# Designing an antibody against a bacterial histidine triad nucleotide-binding protein

The surface covered by this antibody Fv lies near the N-terminus of a bacterial histidine triad nucleotide-binding protein. It comprises a short helix, its flanking loops and a few residues from farther along the chain. All structures and binding outcomes here are computed, not measured.

Target: MSEITVFHKILAGEIPADKVYEDERCIVIRDIQPQAPVHLLCIPKEFIRDVSSISQETDPALLGHLLFVASQVARNEGIESSGYRLIFNCGEDSGQEVPYLHLHIIGGKKLPSLG

Starting binder: VH: QVQLVQSGAEVKKPGSSVKVSCKASGYTFSFSSISWVRQAPGQGLEYLGYIFIRFDLTNYNDKFKGRVTITADKSTSTAYMELSSLRSEDTAVYYCARLVPDKEGNASAVWGQGTMVTVSS VL: DVVMTQSPLSLPVTLGQPASISCRSSQSVDPDDPSNLLYWFQQRPGQSPRRLIYKISNRLSGVPDRFSGSGSGTDFTLKISRVEAEDVGVYYCMQATLDGYTFGQGTKLEIK

The two are predicted to dock like this:
Amino acid sequence: MSEITVFHKILAGEIPADKVYEDERCIVIRDIQPQAPVHLLCIPKEFIRDVSSISQETDPALLGHLLFVASQVARNEGIESSGYRLIFNCGEDSGQEVPYLHLHIIGGKKLPSLG
Amino acid sequence: QVQLVQSGAEVKKPGSSVKVSCKASGYTFSFSSISWVRQAPGQGLEYLGYIFIRFDLTNYNDKFKGRVTITADKSTSTAYMELSSLRSEDTAVYYCARLVPDKEGNASAVWGQGTMVTVSS
Amino acid sequence: DVVMTQSPLSLPVTLGQPASISCRSSQSVDPDDPSNLLYWFQQRPGQSPRRLIYKISNRLSGVPDRFSGSGSGTDFTLKISRVEAEDVGVYYCMQATLDGYTFGQGTKLEIK
Repeated sequence: MSEITVFHKILAGEIPADKVYEDERCIVIRDIQPQAPVHLLCIPKEFIRDVSSISQETDPALLGHLLFVASQVARNEGIESSGYRLIFNCGEDSGQEVPYLHLHIIGGKKLPSLG
Repeated sequence: QVQLVQSGAEVKKPGSSVKVSCKASGYTFSFSSISWVRQAPGQGLEYLGYIFIRFDLTNYNDKFKGRVTITADKSTSTAYMELSSLRSEDTAVYYCARLVPDKEGNASAVWGQGTMVTVSS
Repeated sequence: DVVMTQSPLSLPVTLGQPASISCRSSQSVDPDDPSNLLYWFQQRPGQSPRRLIYKISNRLSGVPDRFSGSGSGTDFTLKISRVEAEDVGVYYCMQATLDGYTFGQGTKLEIK
């Protein structure tokens, strides 16, 4: 498996993506295989492999920024009132397929039960 | 305007190394990748490797792994390709390029002018 | 390792006639996988290559509509409906994956 991921290529401009938000620390893109009418991915511009790799050296302001951006984008997508779910998948049992930290923002329909 | 400008032609002896520079302008260097491709006289295009500059991540064609090193200097917006243990078969024009476009299929892929490297005894 | 095989390697064509160039990959291209893309490049004599086609069939801006790309799986084709003098050059397919890029051997198109 290559150490380079699809998110590395998207951030480098080598794979096109539908960007709905961008700042100096992250991007938000539409998932190409959405699980709900609104399914977005918030991706940091600094590499973090997964939640398990977060350490004392990880900037907690970046992690807080991802959550803040997710809330703003959810409002702009019209799912603030109806509700949405924020998900970090970590590890095989979660179904994580890309080893680059990304925050799922899912809404626009009644979501299935947790677990 | 986006440009990639390469260093000048070089003549090298077998067993030595060559380092070709590629200076980028007209776009944000650190948010991009640079690929290296060569073309021996009368031959086709051959991929050497690339660098994702933001992450300092490289990928090399297995044929050249161990002989090629690709680096970048963000402060000068310059990428470098170094090929060691040169042989006569390494005589070629070496290009830096942005091979793959942004999301819109833009024709803005940019190739450097090429650097002729001649390896002869 | 991806291997790209082009045919023919030399293609003499009469002006105004169609031309067809085949490219076969050892690794299947899935159109729904954005990390595995198929491109066509043109290199005119004495020039650096330029991109013609991305994602199998999409012409880039400024590429004449006489050029078309098609194919699926492992087999791809570049067609020129009516060859013009400016079309002389070498044509390459390229497959881009997460592990890098692979060019075909090239097809030299000439006016006979």

Binder residues carry H: for the heavy chain or L: for the light chain, and unprefixed residues belong to the target. Numbering is sequential along each chain. Every candidate is made from, and compared with, the best design so far, called the working design.

## The rim of the interface

Is H:R54Q + L:L98I worth making?

Prediction: Probably not; binding is expected to fall. In the starting binder, H:R54 lies against K45, and L:L98 against T5 and K9. The mutations remove a charge and move a side-chain branch closer to the backbone. The candidate cannot be placed reliably on the target, and neither mutation can be blamed alone.

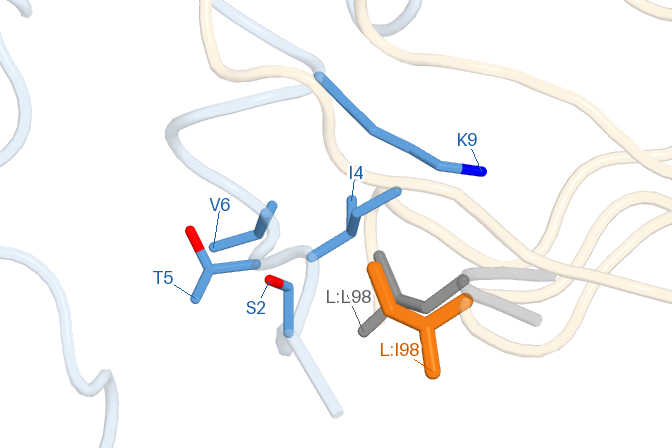
L:L98I near T5 and K9, with the old side chain gray, the new one orange and target residues blue. Dashes in these pictures mark polar contacts in a single prediction; the description keeps to bonds found in a majority of the models.

Suppose L:T97Y + L:D99S were present. Would the antibody be a poorer binder?

Prediction: Yes, a poorer one. L:T97 makes a backbone hydrogen bond with K9, while L:D99 only grazes S2. A bulky tyrosine might displace CDR-L3, but there is no dependable model of this complex to confirm that.

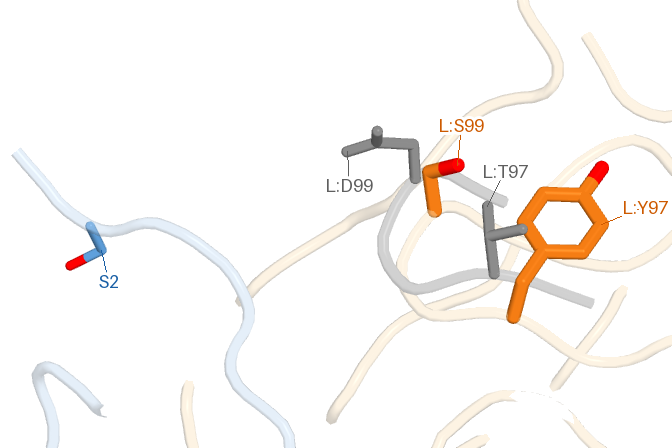
L:T97Y + L:D99S beside target S2.

Tighter or looser binding after H:S32W?

Prediction: Looser. The serine, in CDR-H1, scarcely reaches A12, and the tryptophan version has no clear binding position. Little contact need not mean spare room: the large ring may crowd the target or its own loop.

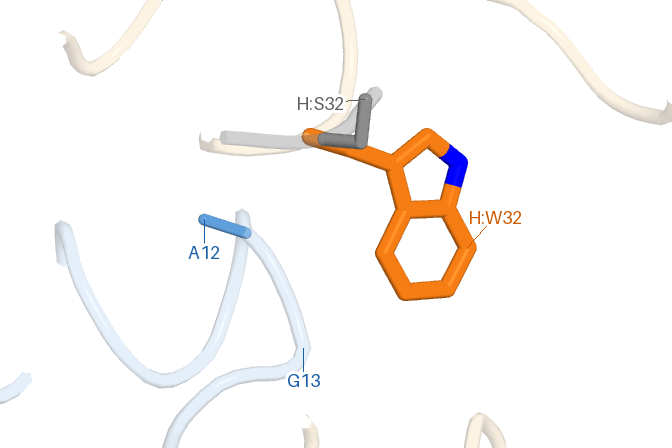
H:S32W beside target A12 and G13.

## The target's helix and E14

How does H:S33Y + H:F52N affect the thermodynamic favourability of binding?

Prediction: It goes down. H:S33 hydrogen-bonds to E14, and H:F52 in CDR-H2 covers I4, H8, K9, A12 and E14. The new contacts are uncertain, but either enlarging the small polar residue or making the hydrophobic one polar could spoil the fit.

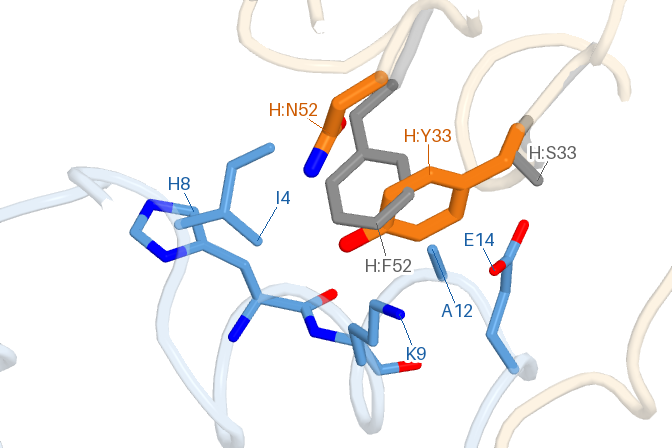
H:S33Y + H:F52N laid onto the earlier design's pose, near I4, H8, A12 and E14.

What verdict describes the binding consequence of H:S33K + H:P101T?

Prediction: Decline. The serine bonded to E14 is replaced, along with a CDR-H3 proline that brushes G13 and E14. Lysine could in principle pair with glutamate, yet no convincing complex emerges. Its length, or the loss of proline's rigidity, may be responsible.

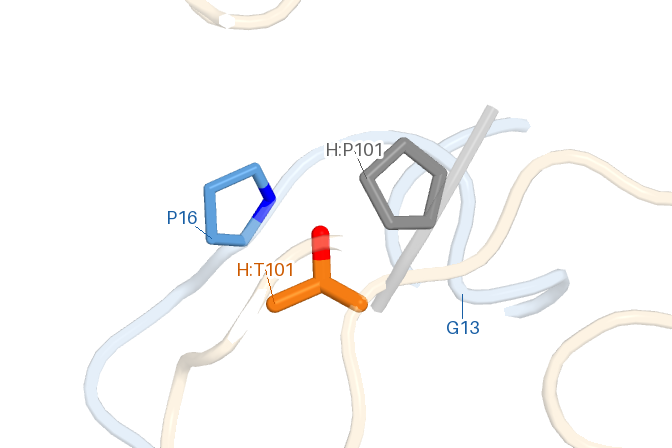
H:P101T laid onto the earlier design's pose, near G13 and P16.

Would H:S33Y + H:L57T pay off?

Prediction: Probably not; modelled binding weakens. Besides replacing the serine at E14, this shortens a CDR-H2 leucine resting on E3 and H8. Threonine offers less nonpolar surface, but the candidate's placement is unresolved and either mutation could be costly.

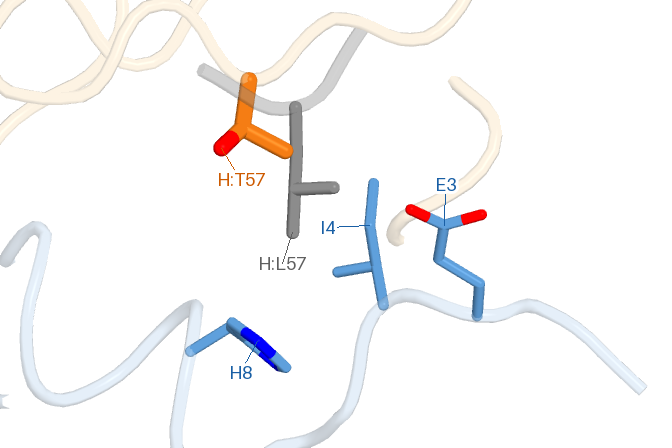
H:L57T laid onto the earlier design's pose, near E3, I4 and H8.

With H:F52L + H:L99G, would the antibody become a poorer binder?

Prediction: No, a far better one. H:L52 keeps the phenylalanine's contacts with I4, H8 and A12, but not K9 or E14. H:G99 lightly meets G13 and E14, where leucine had no steady contact, and H:V100 stops packing against E14. Smaller residues may let the loops settle more comfortably, though this pair cannot show which matters more. Both mutations enter the working design.

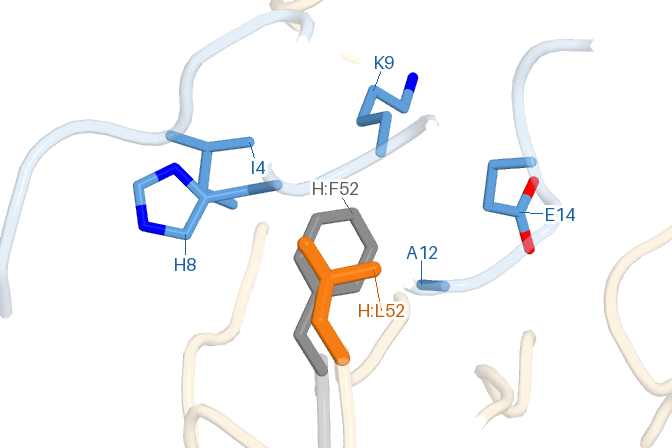
H:F52L among target I4, H8, K9, A12 and E14.

Does H:F55E tighten or loosen binding?

Prediction: It loosens it greatly. This CDR-H2 phenylalanine nestles against H8, L11, F47 and Y100, whereas glutamate retains only H8. The patch is largely hydrophobic and aromatic, so a charged carboxylate is probably a poor substitute for the ring.

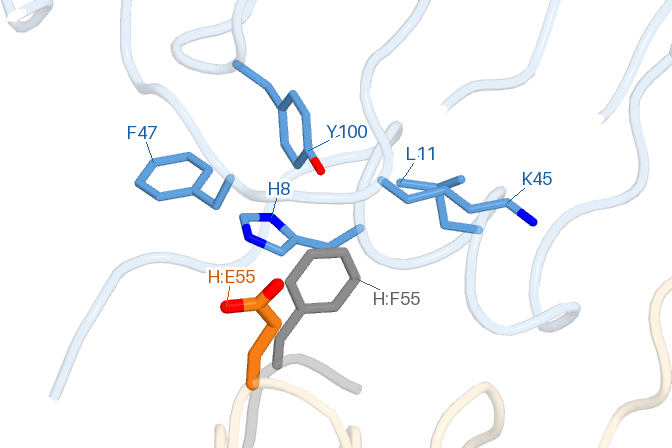
H:F55E with target H8, L11, K45, F47 and Y100.

What happens to the favourability of binding with H:S33R?

Prediction: It drops sharply. Serine both touches E14 and hydrogen-bonds to it, while the arginine candidate finds no trustworthy fit. Together with the tyrosine and lysine candidates, this suggests that small size matters more here than a complementary charge.

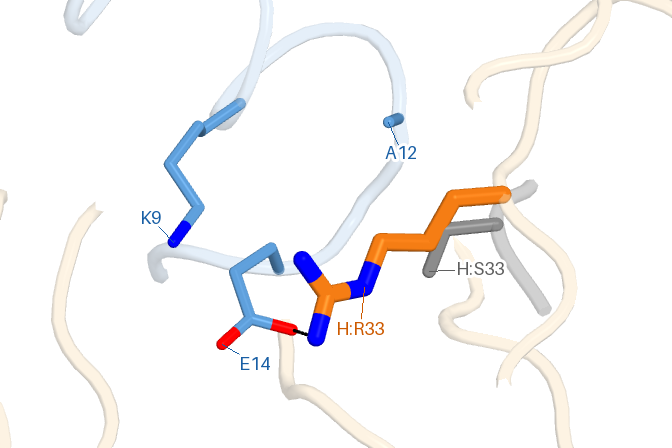
H:S33R near target K9, A12 and E14.

## CDR-H3 and the surrounding loops

What does H:N106G bring for binding?

Prediction: Improvement. Asparagine has no lasting target contact, but glycine forms a backbone-to-backbone hydrogen bond with G13. H:A107 gains a similar bond with E14, and H:P101 a backbone hydrogen bond with K19. Glycine's flexibility plausibly lets CDR-H3 lie along the target loop. The working design takes this mutation.

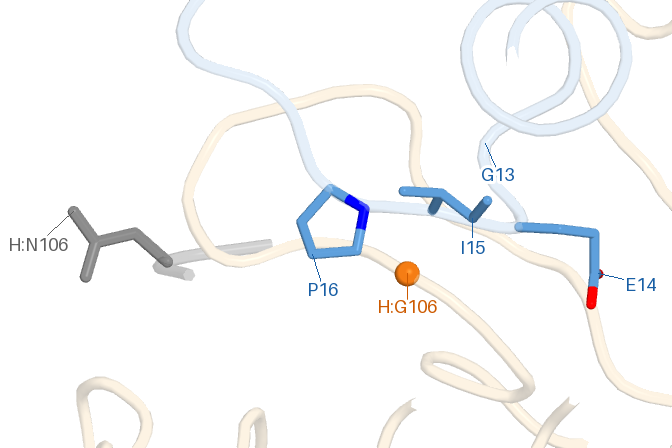
H:N106G near G13, E14, I15 and P16, with the earlier binder laid onto the candidate's pose.

Is L:D32E worthwhile?

Prediction: Not for binding; little change is expected. Either acidic side chain in this CDR-L1 position rests against Q33, so the extra methylene seems immaterial. The working design keeps aspartate.

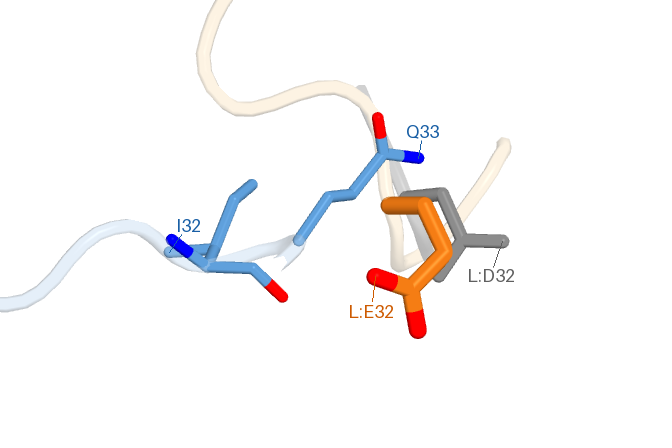
L:D32E beside target I32 and Q33.

Suppose the binder carried H:S33R + H:Y50N. Would it bind less well?

Prediction: Yes, far less well. H:S33 now has a backbone bond with A12 as well as its E14 contacts, and H:Y50 leans on I4. No reliable complex is obtained. Arginine alone is already damaging in the previous working design, so the cost of H:Y50N remains unknown.

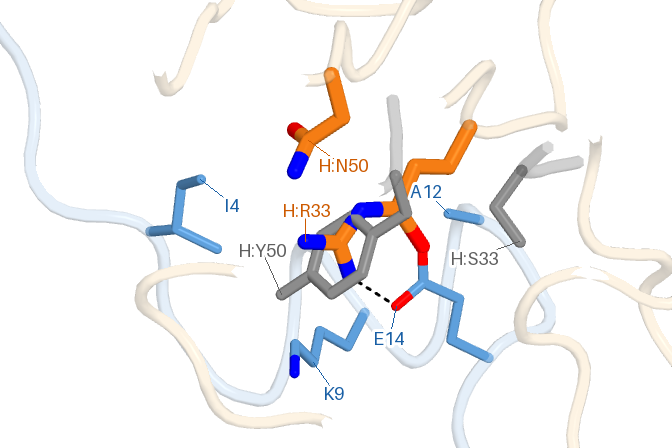
H:S33R + H:Y50N near target I4, K9, A12 and E14.

Tighter or looser with H:R54Y + H:D102T?

Prediction: Much looser. H:R54 packs against K45 despite their like charges, and H:D102 skims P16, A17 and K19. Removing that repulsion might seem helpful, but the candidate has no well-defined binding position, and the old contacts do not explain so large a loss.

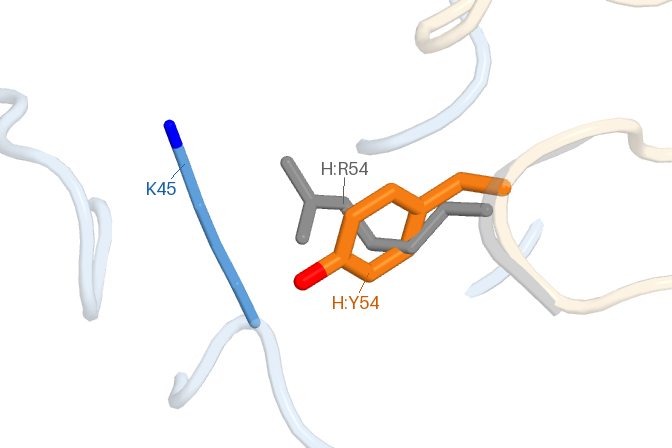
H:R54Y beside target K45.

## Both chains around K9, G13 and E14

How is the favourability of binding affected by L:Y101F?

Prediction: It goes down. This CDR-L3 tyrosine packs against E14 and hydrogen-bonds to it, whereas phenylalanine hardly reaches it. H:Y50 gains contact with K9, but that apparently cannot make up for the missing hydroxyl.

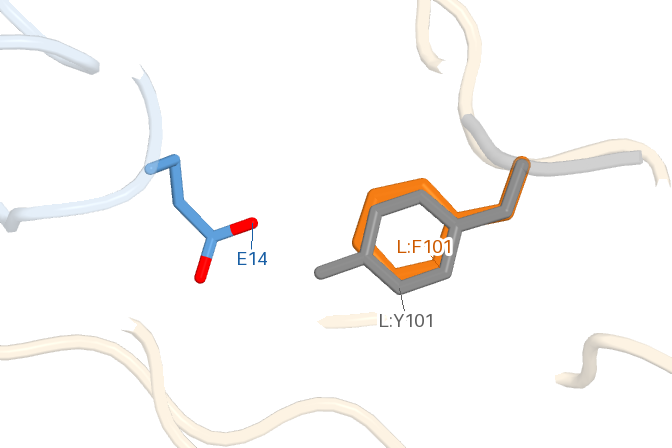
L:Y101F beside target E14.

Which word sums up the effect of H:L52F + L:Y101F on binding?

Prediction: Decline, and a steep one. The tyrosine's bond to E14 is again lost. H:F52 adds K9 and E14 to leucine's contacts, while H:L57 loses H8. Because the pair fares worse than L:Y101F alone, leucine appears preferable at H:52, even though the ring touches more of the target.

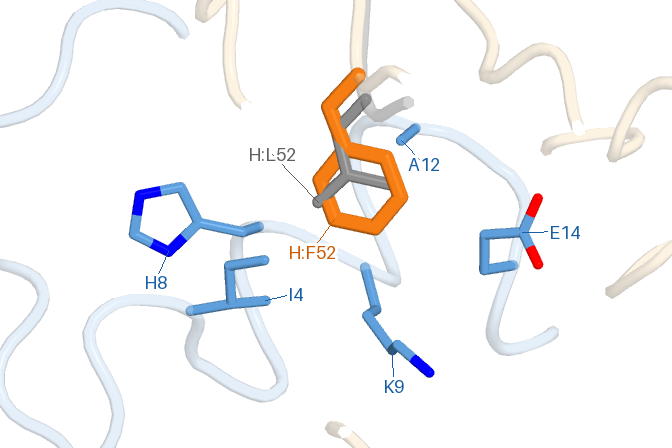
H:L52F among target I4, H8, K9, A12 and E14.

Is H:F31I + H:S108M worth adding?

Prediction: Probably, yes; a gain in binding is expected. H:I31 keeps phenylalanine's faint contacts with L11 and A12 but not G13 or K45. H:M108 just reaches E14, where serine had no steady contact. Elsewhere, H:S35 gains a hydrogen bond to E14, H:S33 packs against A12 and H:Y50 against K9, although H:G106 loses its bond with G13. The benefit may therefore be indirect, and cannot be assigned to either mutation. Both join the working design.

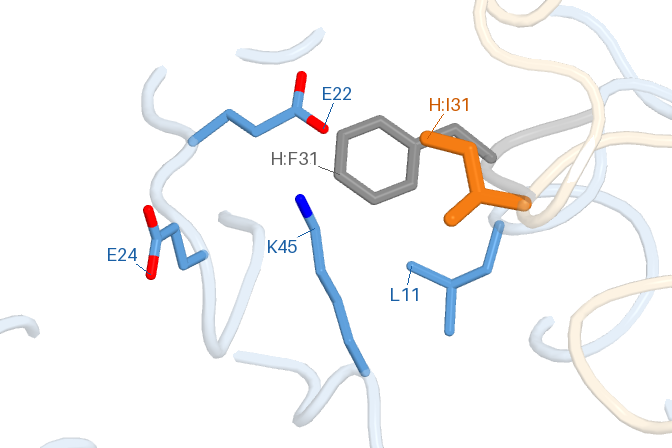
H:F31I with target L11, E22, E24 and K45.

Would H:P101K + H:A107P make a poorer binder?

Prediction: Yes, a poorer one. H:K101 keeps contact with G13 and adds L11 and a salt bridge to E22, but loses the backbone bond with K19 and approaches the positive K45. H:P107 touches E14 without alanine's backbone bond, as expected for a residue lacking an amide hydrogen. Packing of H:K103 on D18 and L:L37 on I15 also disappears. These losses seem to outweigh the salt bridge.

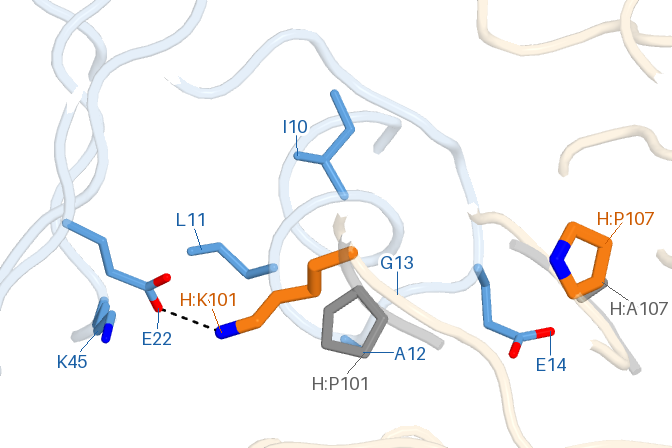
H:P101K + H:A107P near target L11, G13, E14, E22 and K45.

## The whole interface

The best design carries H:F31I + H:F52L + H:L99G + H:N106G + H:S108M, with an unchanged light chain. It is predicted to bind far better than the start, through a confidently modelled interface.

Final binder: VH: QVQLVQSGAEVKKPGSSVKVSCKASGYTFSISSISWVRQAPGQGLEYLGYILIRFDLTNYNDKFKGRVTITADKSTSTAYMELSSLRSEDTAVYYCARGVPDKEGGAMAVWGQGTMVTVSS VL: DVVMTQSPLSLPVTLGQPASISCRSSQSVDPDDPSNLLYWFQQRPGQSPRRLIYKISNRLSGVPDRFSGSGSGTDFTLKISRVEAEDVGVYYCMQATLDGYTFGQGTKLEIK

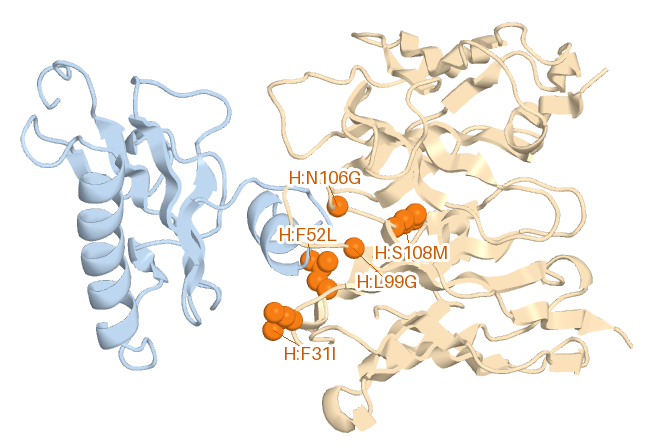
The final complex, with the target pale blue, the binder pale orange and side chains differing from the start as orange spheres.

The predictions favor neutral hydrogen-bond donors around E14: serines at H:33 and H:35, and tyrosine at L:101. Along the helix they favor hydrophobic side chains, with leucine at H:52 and phenylalanine at H:55 against H8, L11, F47 and Y100. H:Y50, H:R54, H:L57 and L:T97 supply further contacts, although their individual worth is untested.

In CDR-H3, the favored designs make backbone hydrogen bonds along the target loop from G13 to K19. Glycine at H:106 helps by itself, while H:G99 is supported only alongside H:L52, and H:M108 only alongside H:I31.

The predictions argue against bulky residues at H:32 or H:33, an acidic residue at H:55, removing the hydroxyl at L:101, and trading CDR-H3's backbone bonds for a peripheral salt bridge.